A phenylalanine sits on a helix of the terminase small subunit, a hydrophobic spot among many charged side chains. That surface is our target, and the binder is an antibody Fv.

Target: MTKTKKQIKMEKLKRELRFLIDEDNEIEVEKVDRYLNLVSIFYDLDKSIKDKGVMVETVNANQTFLKENPAVTAKTKVNASLLKLDVFFDKKREEYEAKMAKSNEIDEEDFT

Starting design: VH: EVQLVQSGAEVKKPGASVKVSCKASGYNVTRYPIHWVRQAPGQGLEWIGGIDPEDGDAIYRRKFQGRVTMTADTSTSTVYMELSSLRSEDTAVYYCARILPRGDSYWGQGTLVTVSS VL: DVQVTQSPSSLSASVGDRVTITCRSSQSLLSGYQGIYLSWYLHKPGKAPQLLIYEVSKRASGVPDRFSGSGSGTDFTLTISSLQPEDFATYYCMQLFPDSITFGQGTKVEIK

The two are predicted to dock like this:
Amino acid sequence: MTKTKKQIKMEKLKRELRFLIDEDNEIEVEKVDRYLNLVSIFYDLDKSIKDKGVMVETVNANQTFLKENPAVTAKTKVNASLLKLDVFFDKKREEYEAKMAKSNEIDEEDFT
Amino acid sequence: EVQLVQSGAEVKKPGASVKVSCKASGYNVTRYPIHWVRQAPGQGLEWIGGIDPEDGDAIYRRKFQGRVTMTADTSTSTVYMELSSLRSEDTAVYYCARILPRGDSYWGQGTLVTVSS
Amino acid sequence: DVQVTQSPSSLSASVGDRVTITCRSSQSLLSGYQGIYLSWYLHKPGKAPQLLIYEVSKRASGVPDRFSGSGSGTDFTLTISSLQPEDFATYYCMQLFPDSITFGQGTKVEIK
Repeated sequence: MTKTKKQIKMEKLKRELRFLIDEDNEIEVEKVDRYLNLVSIFYDLDKSIKDKGVMVETVNANQTFLKENPAVTAKTKVNASLLKLDVFFDKKREEYEAKMAKSNEIDEEDFT
Repeated sequence: EVQLVQSGAEVKKPGASVKVSCKASGYNVTRYPIHWVRQAPGQGLEWIGGIDPEDGDAIYRRKFQGRVTMTADTSTSTVYMELSSLRSEDTAVYYCARILPRGDSYWGQGTLVTVSS
Repeated sequence: DVQVTQSPSSLSASVGDRVTITCRSSQSLLSGYQGIYLSWYLHKPGKAPQLLIYEVSKRASGVPDRFSGSGSGTDFTLTISSLQPEDFATYYCMQLFPDSITFGQGTKVEIK
């Protein structure tokens, strides 16, 4: 079975996020898993909006009227959660860069 | 105790395929990717590819793209590497390994694959 | 593809010697945080490769402190401070990326 474009994107994202964390740390692994789940949901909500539009017909008490597609509000909530998790991953990248700078400094002192 | 146990040695003719198994124990096989590395006689270590057993995502070194397939059976905690259209230069010891950016690695015992006429 | 070049290809040494092996990565490895995932392996015929050093300078479990790693940017070094009889082997540097692994071509350390 051929992989979808979404599957390919999700697999690449997983590899990159797993690279940033301590894979023996269950909390960090859970943050990656949660992030990936939210991104998947975000794409599904975005597809619902593209397919159905921002307003949808609904039937209530035998009447038809337009209301906001529930996916619009859900998408904004999911995005807010993703932005909070982005802070964690940005800090991981910064810690890695600082660790690399410290390792270089220590090595020069040790060998001179 | 983490262990990776591989299937036994194989002798193949050019043009055939070989499928090597790697059974993981002592941990949840879905937790970490498994890599395949080979060493031909007189040569260095060569990465072939890796697989994430959780979702079956496999990445292959470009040299092997189109000839290699990696799969996982999480119910038996086993990953597989299949190499097709074998040539004599594919004669090597094939290793599976759990390789992490942070911490120890674990290697299988190796599987000798001999390709000869 | 990314390449990693070791130097020397082989060397002869006596027990007690200080041995230095270098590993240079290609210019494409200089972007961001990728260099910190450089490792060193020991490999003897008939045995699986053994991890010595990960994250440039951290010793793996059970590895004697005569093994040390250092480096920055594209240049990395494995040092054996006092060579022991069990250290005669082939040594590989390895760089880990989210979507690939690259080994150096190896350095064979032989008894003089």

The structures here are computed, so read every effect on binding as a prediction rather than a measurement. Numbering runs sequentially along each chain. Binder residues are marked heavy or light, and all others belong to the target. Each mutant is compared with its parent, the best design so far.

What does heavy R31E do? The CDR-H1 arginine forms a salt bridge with Glu26 and backbone-mediated hydrogen bonds with Arg18 and Glu23.

Result: It is predicted to weaken binding greatly, and the parent stays. The mutant cannot be placed reliably, but a carboxylate would probably be repelled by this acidic stretch.

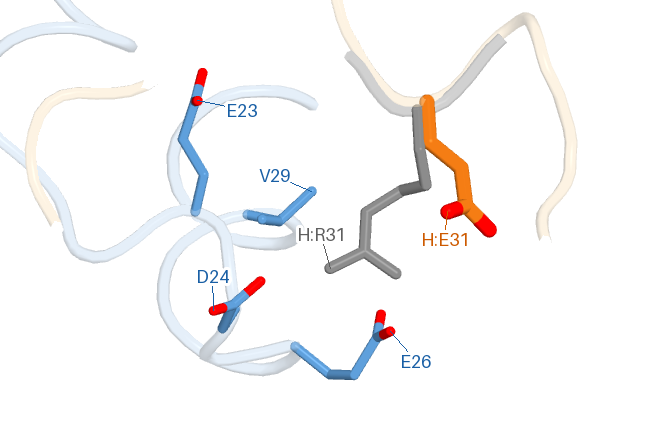
Heavy R31E laid onto the parent's pose, with the old side chain gray, the new one orange, and target Glu23, Asp24, Glu26 and Val29 blue. In every panel, a dashed line is a polar contact in that particular model; the description keeps to bonds found in a majority of the models.

How about heavy D57H? This CDR-H2 aspartate pairs with Lys3 and Arg15 while resting against the like-charged Glu11.

Result: The mutant scores far below the parent and is dropped. Its binding position is uncertain, though a mostly neutral histidine is unlikely to preserve those salt bridges.

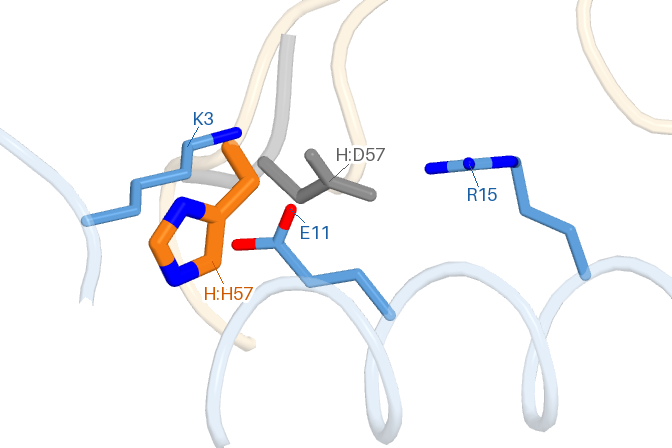
Heavy D57H with target Lys3, Glu11 and Arg15.

What if heavy R31N puts a neutral amide in place of the arginine that reaches Glu26?

Result: This is expected to reduce affinity sharply, so arginine remains. No dependable pose emerges. Since asparagine and glutamate both fare badly, the position seems to need positive charge, length or both.

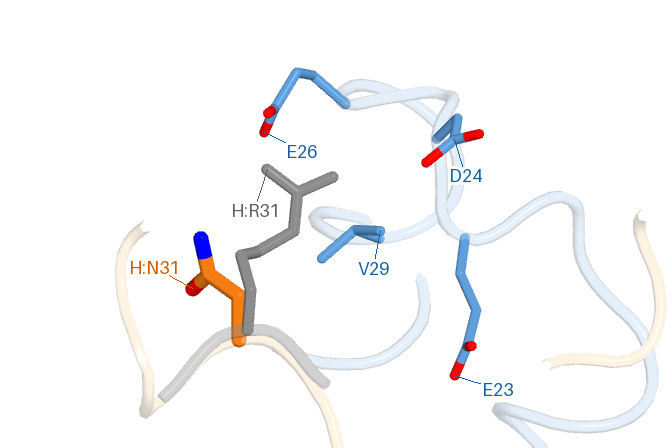
Heavy R31N laid onto the parent's pose, near target Glu23, Asp24, Glu26 and Val29.

What happens with light G35L, at a CDR-L1 glycine that only grazes Tyr96?

Result: The replacement is predicted to strengthen binding and is carried forward. Leucine lies against Phe19, Leu20 and Tyr96, probably burying hydrophobic surface that glycine leaves open. Heavy Leu100 also meets Glu23, and light Leu30 meets Met100.

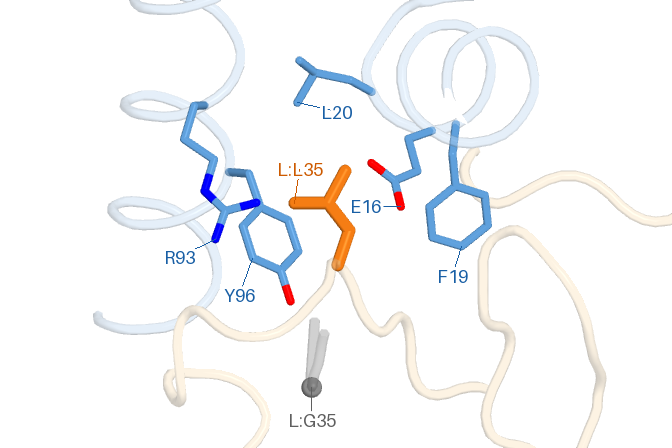
Light G35L, the old binder laid onto the new pose, with target Glu16, Phe19, Leu20, Arg93 and Tyr96.

Light Phe97, in CDR-L3, makes marginal contact with Phe19. What follows from light F97T?

Result: The mutant scores above the parent and takes its place. Threonine hardly engages Phe19 either, but light Asp99 gains salt bridges to Lys12 and Arg15. The smaller residue may let the loop present its neighbor better.

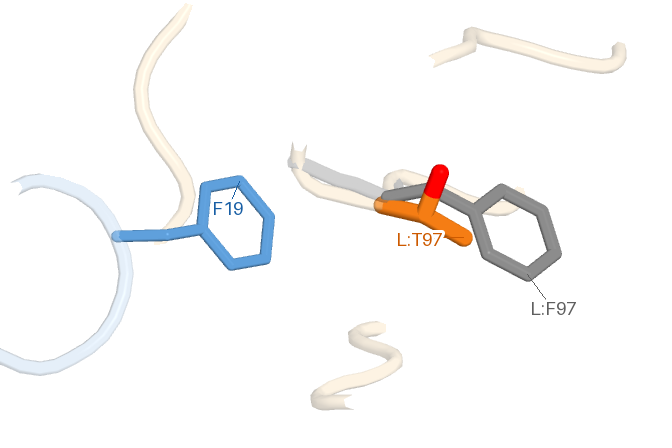
Light F97T beside target Phe19.

Light Ile36 now hydrogen-bonds to Tyr96 through its own backbone. How does light I36S fare?

Result: It is predicted to be neutral, and isoleucine is kept. Serine makes the same bond, which plausibly explains the tolerance, although heavy Arg102 loses one to the Phe19 backbone.

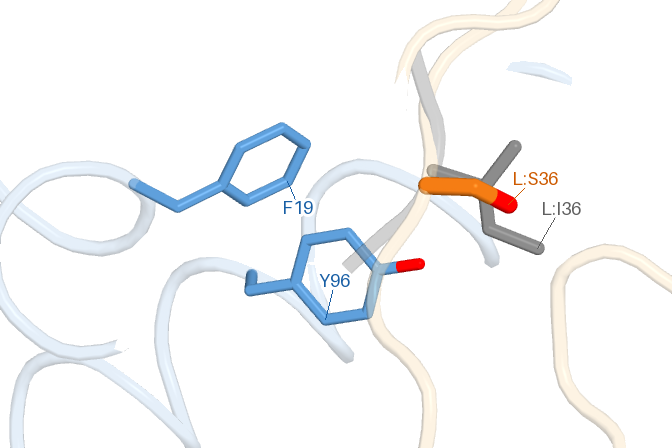
Light I36S with target Phe19 and Tyr96.

What does light T97W do, putting tryptophan where threonine brushes Phe19?

Result: Binding is predicted to weaken, so threonine stays. The large ring scarcely meets Phe19, and light Asp99 loses both salt bridges, though light Tyr37 gains a hydrogen bond. Those bridges are also absent with phenylalanine, suggesting that bulk here shifts the loop unfavorably.

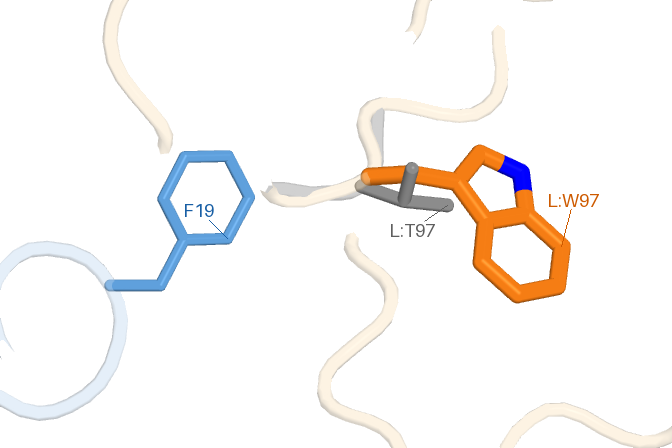
Light T97W beside target Phe19.

Heavy Gly103, in CDR-H3, has no consistent contact with the target. What comes of heavy G103S?

Result: The mutant scores level with the parent and is not adopted. Serine just reaches Asp24, while packing against Asp22, Glu23 and Met100 is lost elsewhere, apparently at little net cost.

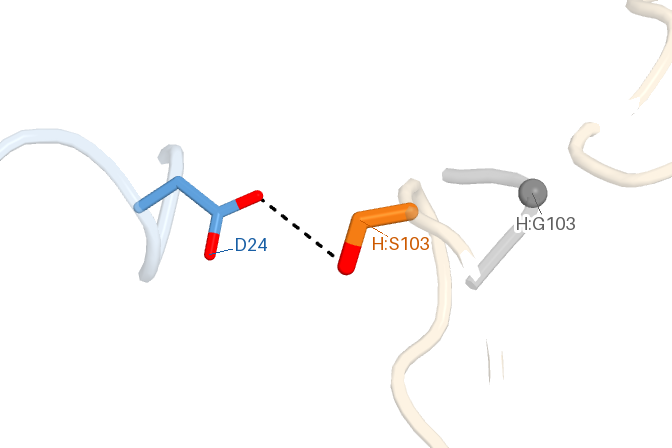
Heavy G103S near target Asp24.

What about heavy D55S together with light L35A? The aspartate pairs with Lys14 but lies close to Glu11, and the leucine covers Phe19, Leu20 and Tyr96.

Result: The pair is expected to enhance affinity, and this mutant becomes the parent. Serine gives up the salt bridge and hydrogen-bonds to Glu11, while alanine keeps leucine's partners. Light Leu30 and light Tyr33 add contacts with Glu97 and Arg93, respectively. Less repulsion or a better-seated CDR-L1 could be responsible, but the two replacements cannot be judged separately.

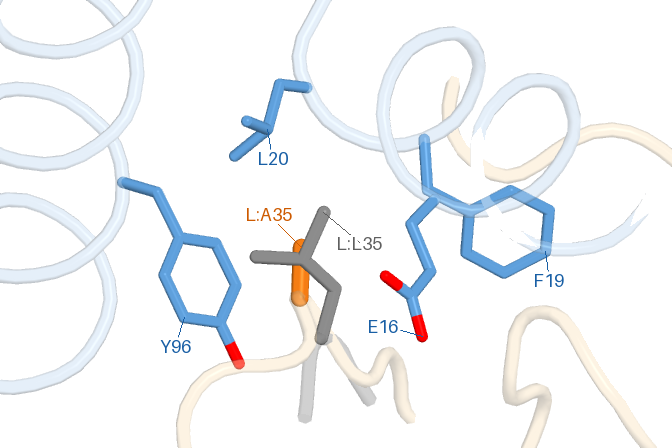
Light L35A with target Glu16, Phe19, Leu20 and Tyr96.

Heavy Leu100 leans on Glu23, and light Leu96 on Phe19. What do heavy L100K and light L96Y do together?

Result: Predicted affinity is about unchanged, and the parent stands. Lysine forms a salt bridge with Asp24, and tyrosine still meets Phe19. The bridge may merely offset the lost packing on Glu23, or the two replacements may cancel.

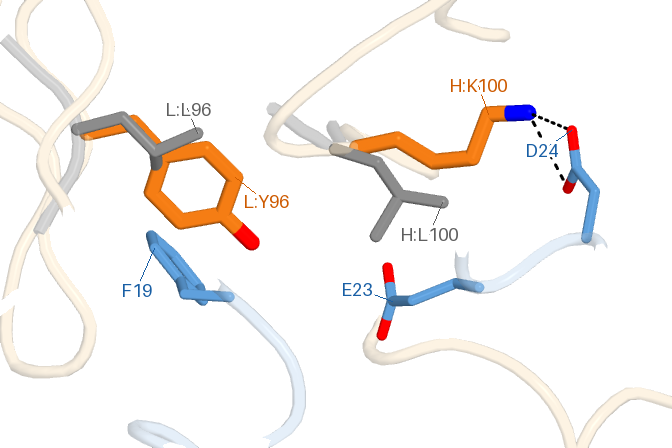
Heavy L100K and light L96Y with target Phe19, Glu23 and Asp24.

And heavy L100S alone, placing a small polar group where leucine meets Glu23?

Result: It is predicted to be deleterious, so leucine is retained. Serine finds no lasting partner, and heavy Ser55 loses its bond to Glu11. The position probably needs enough length to reach the target, which leucine and lysine both have.

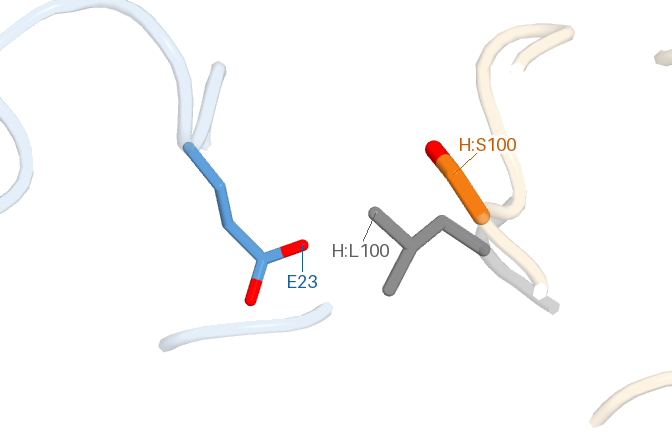
Heavy L100S near target Glu23.

What happens when heavy T30D accompanies light A35P? The threonine makes no regular target contact, while the alanine sits against Phe19, Leu20 and Tyr96.

Result: This mutant scores below the parent and is set aside. Aspartate remains unengaged, and proline keeps alanine's partners. Nearby, light Tyr33 alters its contact with Arg93, and CDR-L1 loses packing on Glu97 and Glu16. Proline's rigid backbone may distort that loop, though the added charge could also contribute.

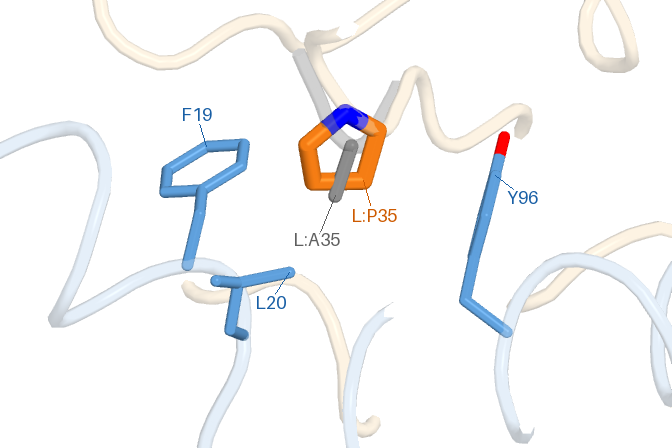
Light A35P with target Phe19, Leu20 and Tyr96.

How do light L96V and light D99E fare together? The leucine contacts Phe19, and the aspartate, close to Glu16, bridges Lys12 and Arg15.

Result: They are expected to reduce affinity greatly, and neither is kept. Valine still contacts Phe19 and glutamate still pairs with Arg15, but the Lys12 bridge disappears, as does the bond from heavy Ser55 to Glu11. CDR-L3 may be sensitive to side-chain length, although these contacts explain so large a drop only in part, and neither replacement can be singled out.

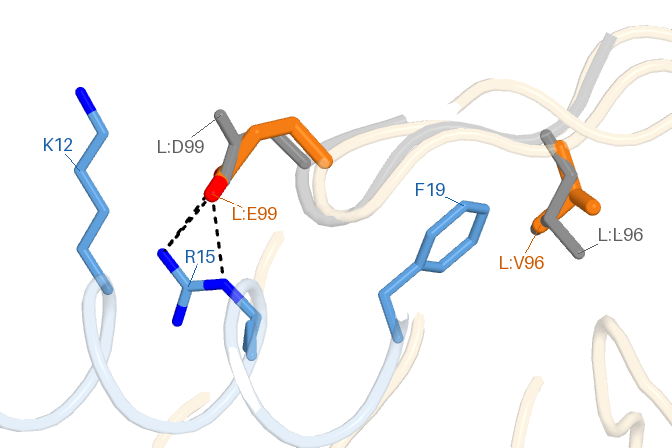
Light D99E and light L96V with target Lys12, Arg15 and Phe19.

What does heavy D57E do, lengthening the acid that pairs with Lys3 and Arg15?

Result: It scores about the same as the parent, which is kept. Glutamate preserves both salt bridges and adds packing against Lys3. Set beside the histidine mutant, this suggests that charge matters more than length here.

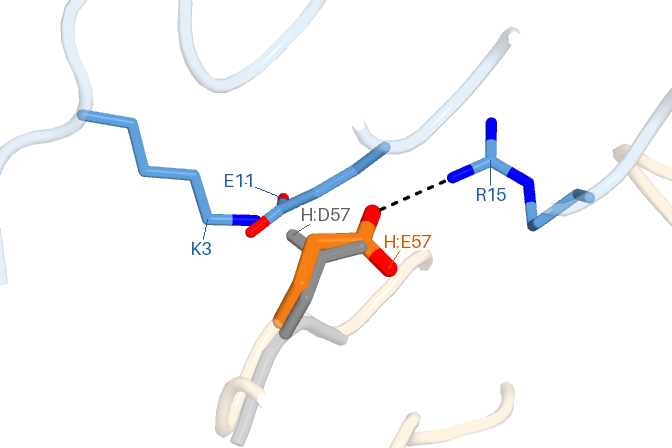
Heavy D57E with target Lys3, Glu11 and Arg15.

The best design overall carries heavy D55S, light G35A and light F97T relative to the start, and is predicted to bind far more strongly.

Final design: VH: EVQLVQSGAEVKKPGASVKVSCKASGYNVTRYPIHWVRQAPGQGLEWIGGIDPESGDAIYRRKFQGRVTMTADTSTSTVYMELSSLRSEDTAVYYCARILPRGDSYWGQGTLVTVSS VL: DVQVTQSPSSLSASVGDRVTITCRSSQSLLSGYQAIYLSWYLHKPGKAPQLLIYEVSKRASGVPDRFSGSGSGTDFTLTISSLQPEDFATYYCMQLTPDSITFGQGTKVEIK

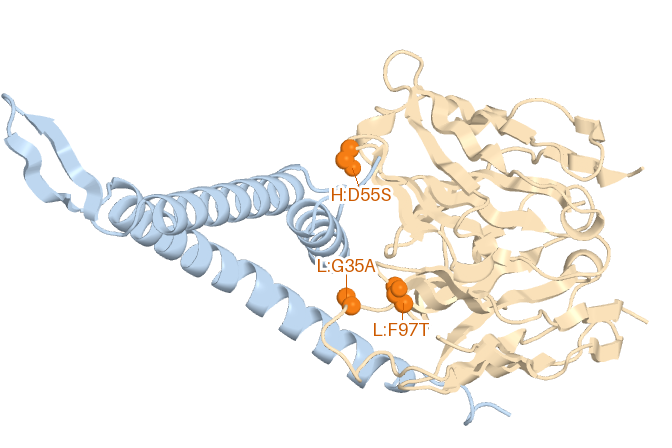
The final complex, with the target pale blue, the binder pale orange, and side chains that differ from the start as orange spheres.

So what does this target want? The predictions favor nonpolar cover for Phe19, Leu20 and Tyr96, with alanine or leucine rather than glycine at light 35. Light Tyr37, light Leu96, light Pro98 and heavy Pro101 also gather around Phe19.

Around that center they favor matched charges: arginine at heavy 31 for Glu26, either acid at heavy 57 for Lys3 and Arg15, and aspartate at light 99 for Lys12 and Arg15. Light 97 does best with a small residue such as threonine, and heavy 100 with one long enough to reach the acidic loop. Serine at heavy 55 appears to suit Glu11, though it is tested only in a pair.

They disfavor glutamate or asparagine at heavy 31, histidine at heavy 57, serine at heavy 100 and large aromatics at light 97. They also argue against combining light A35P with heavy T30D, or light L96V with light D99E, however conservative that second pair looks.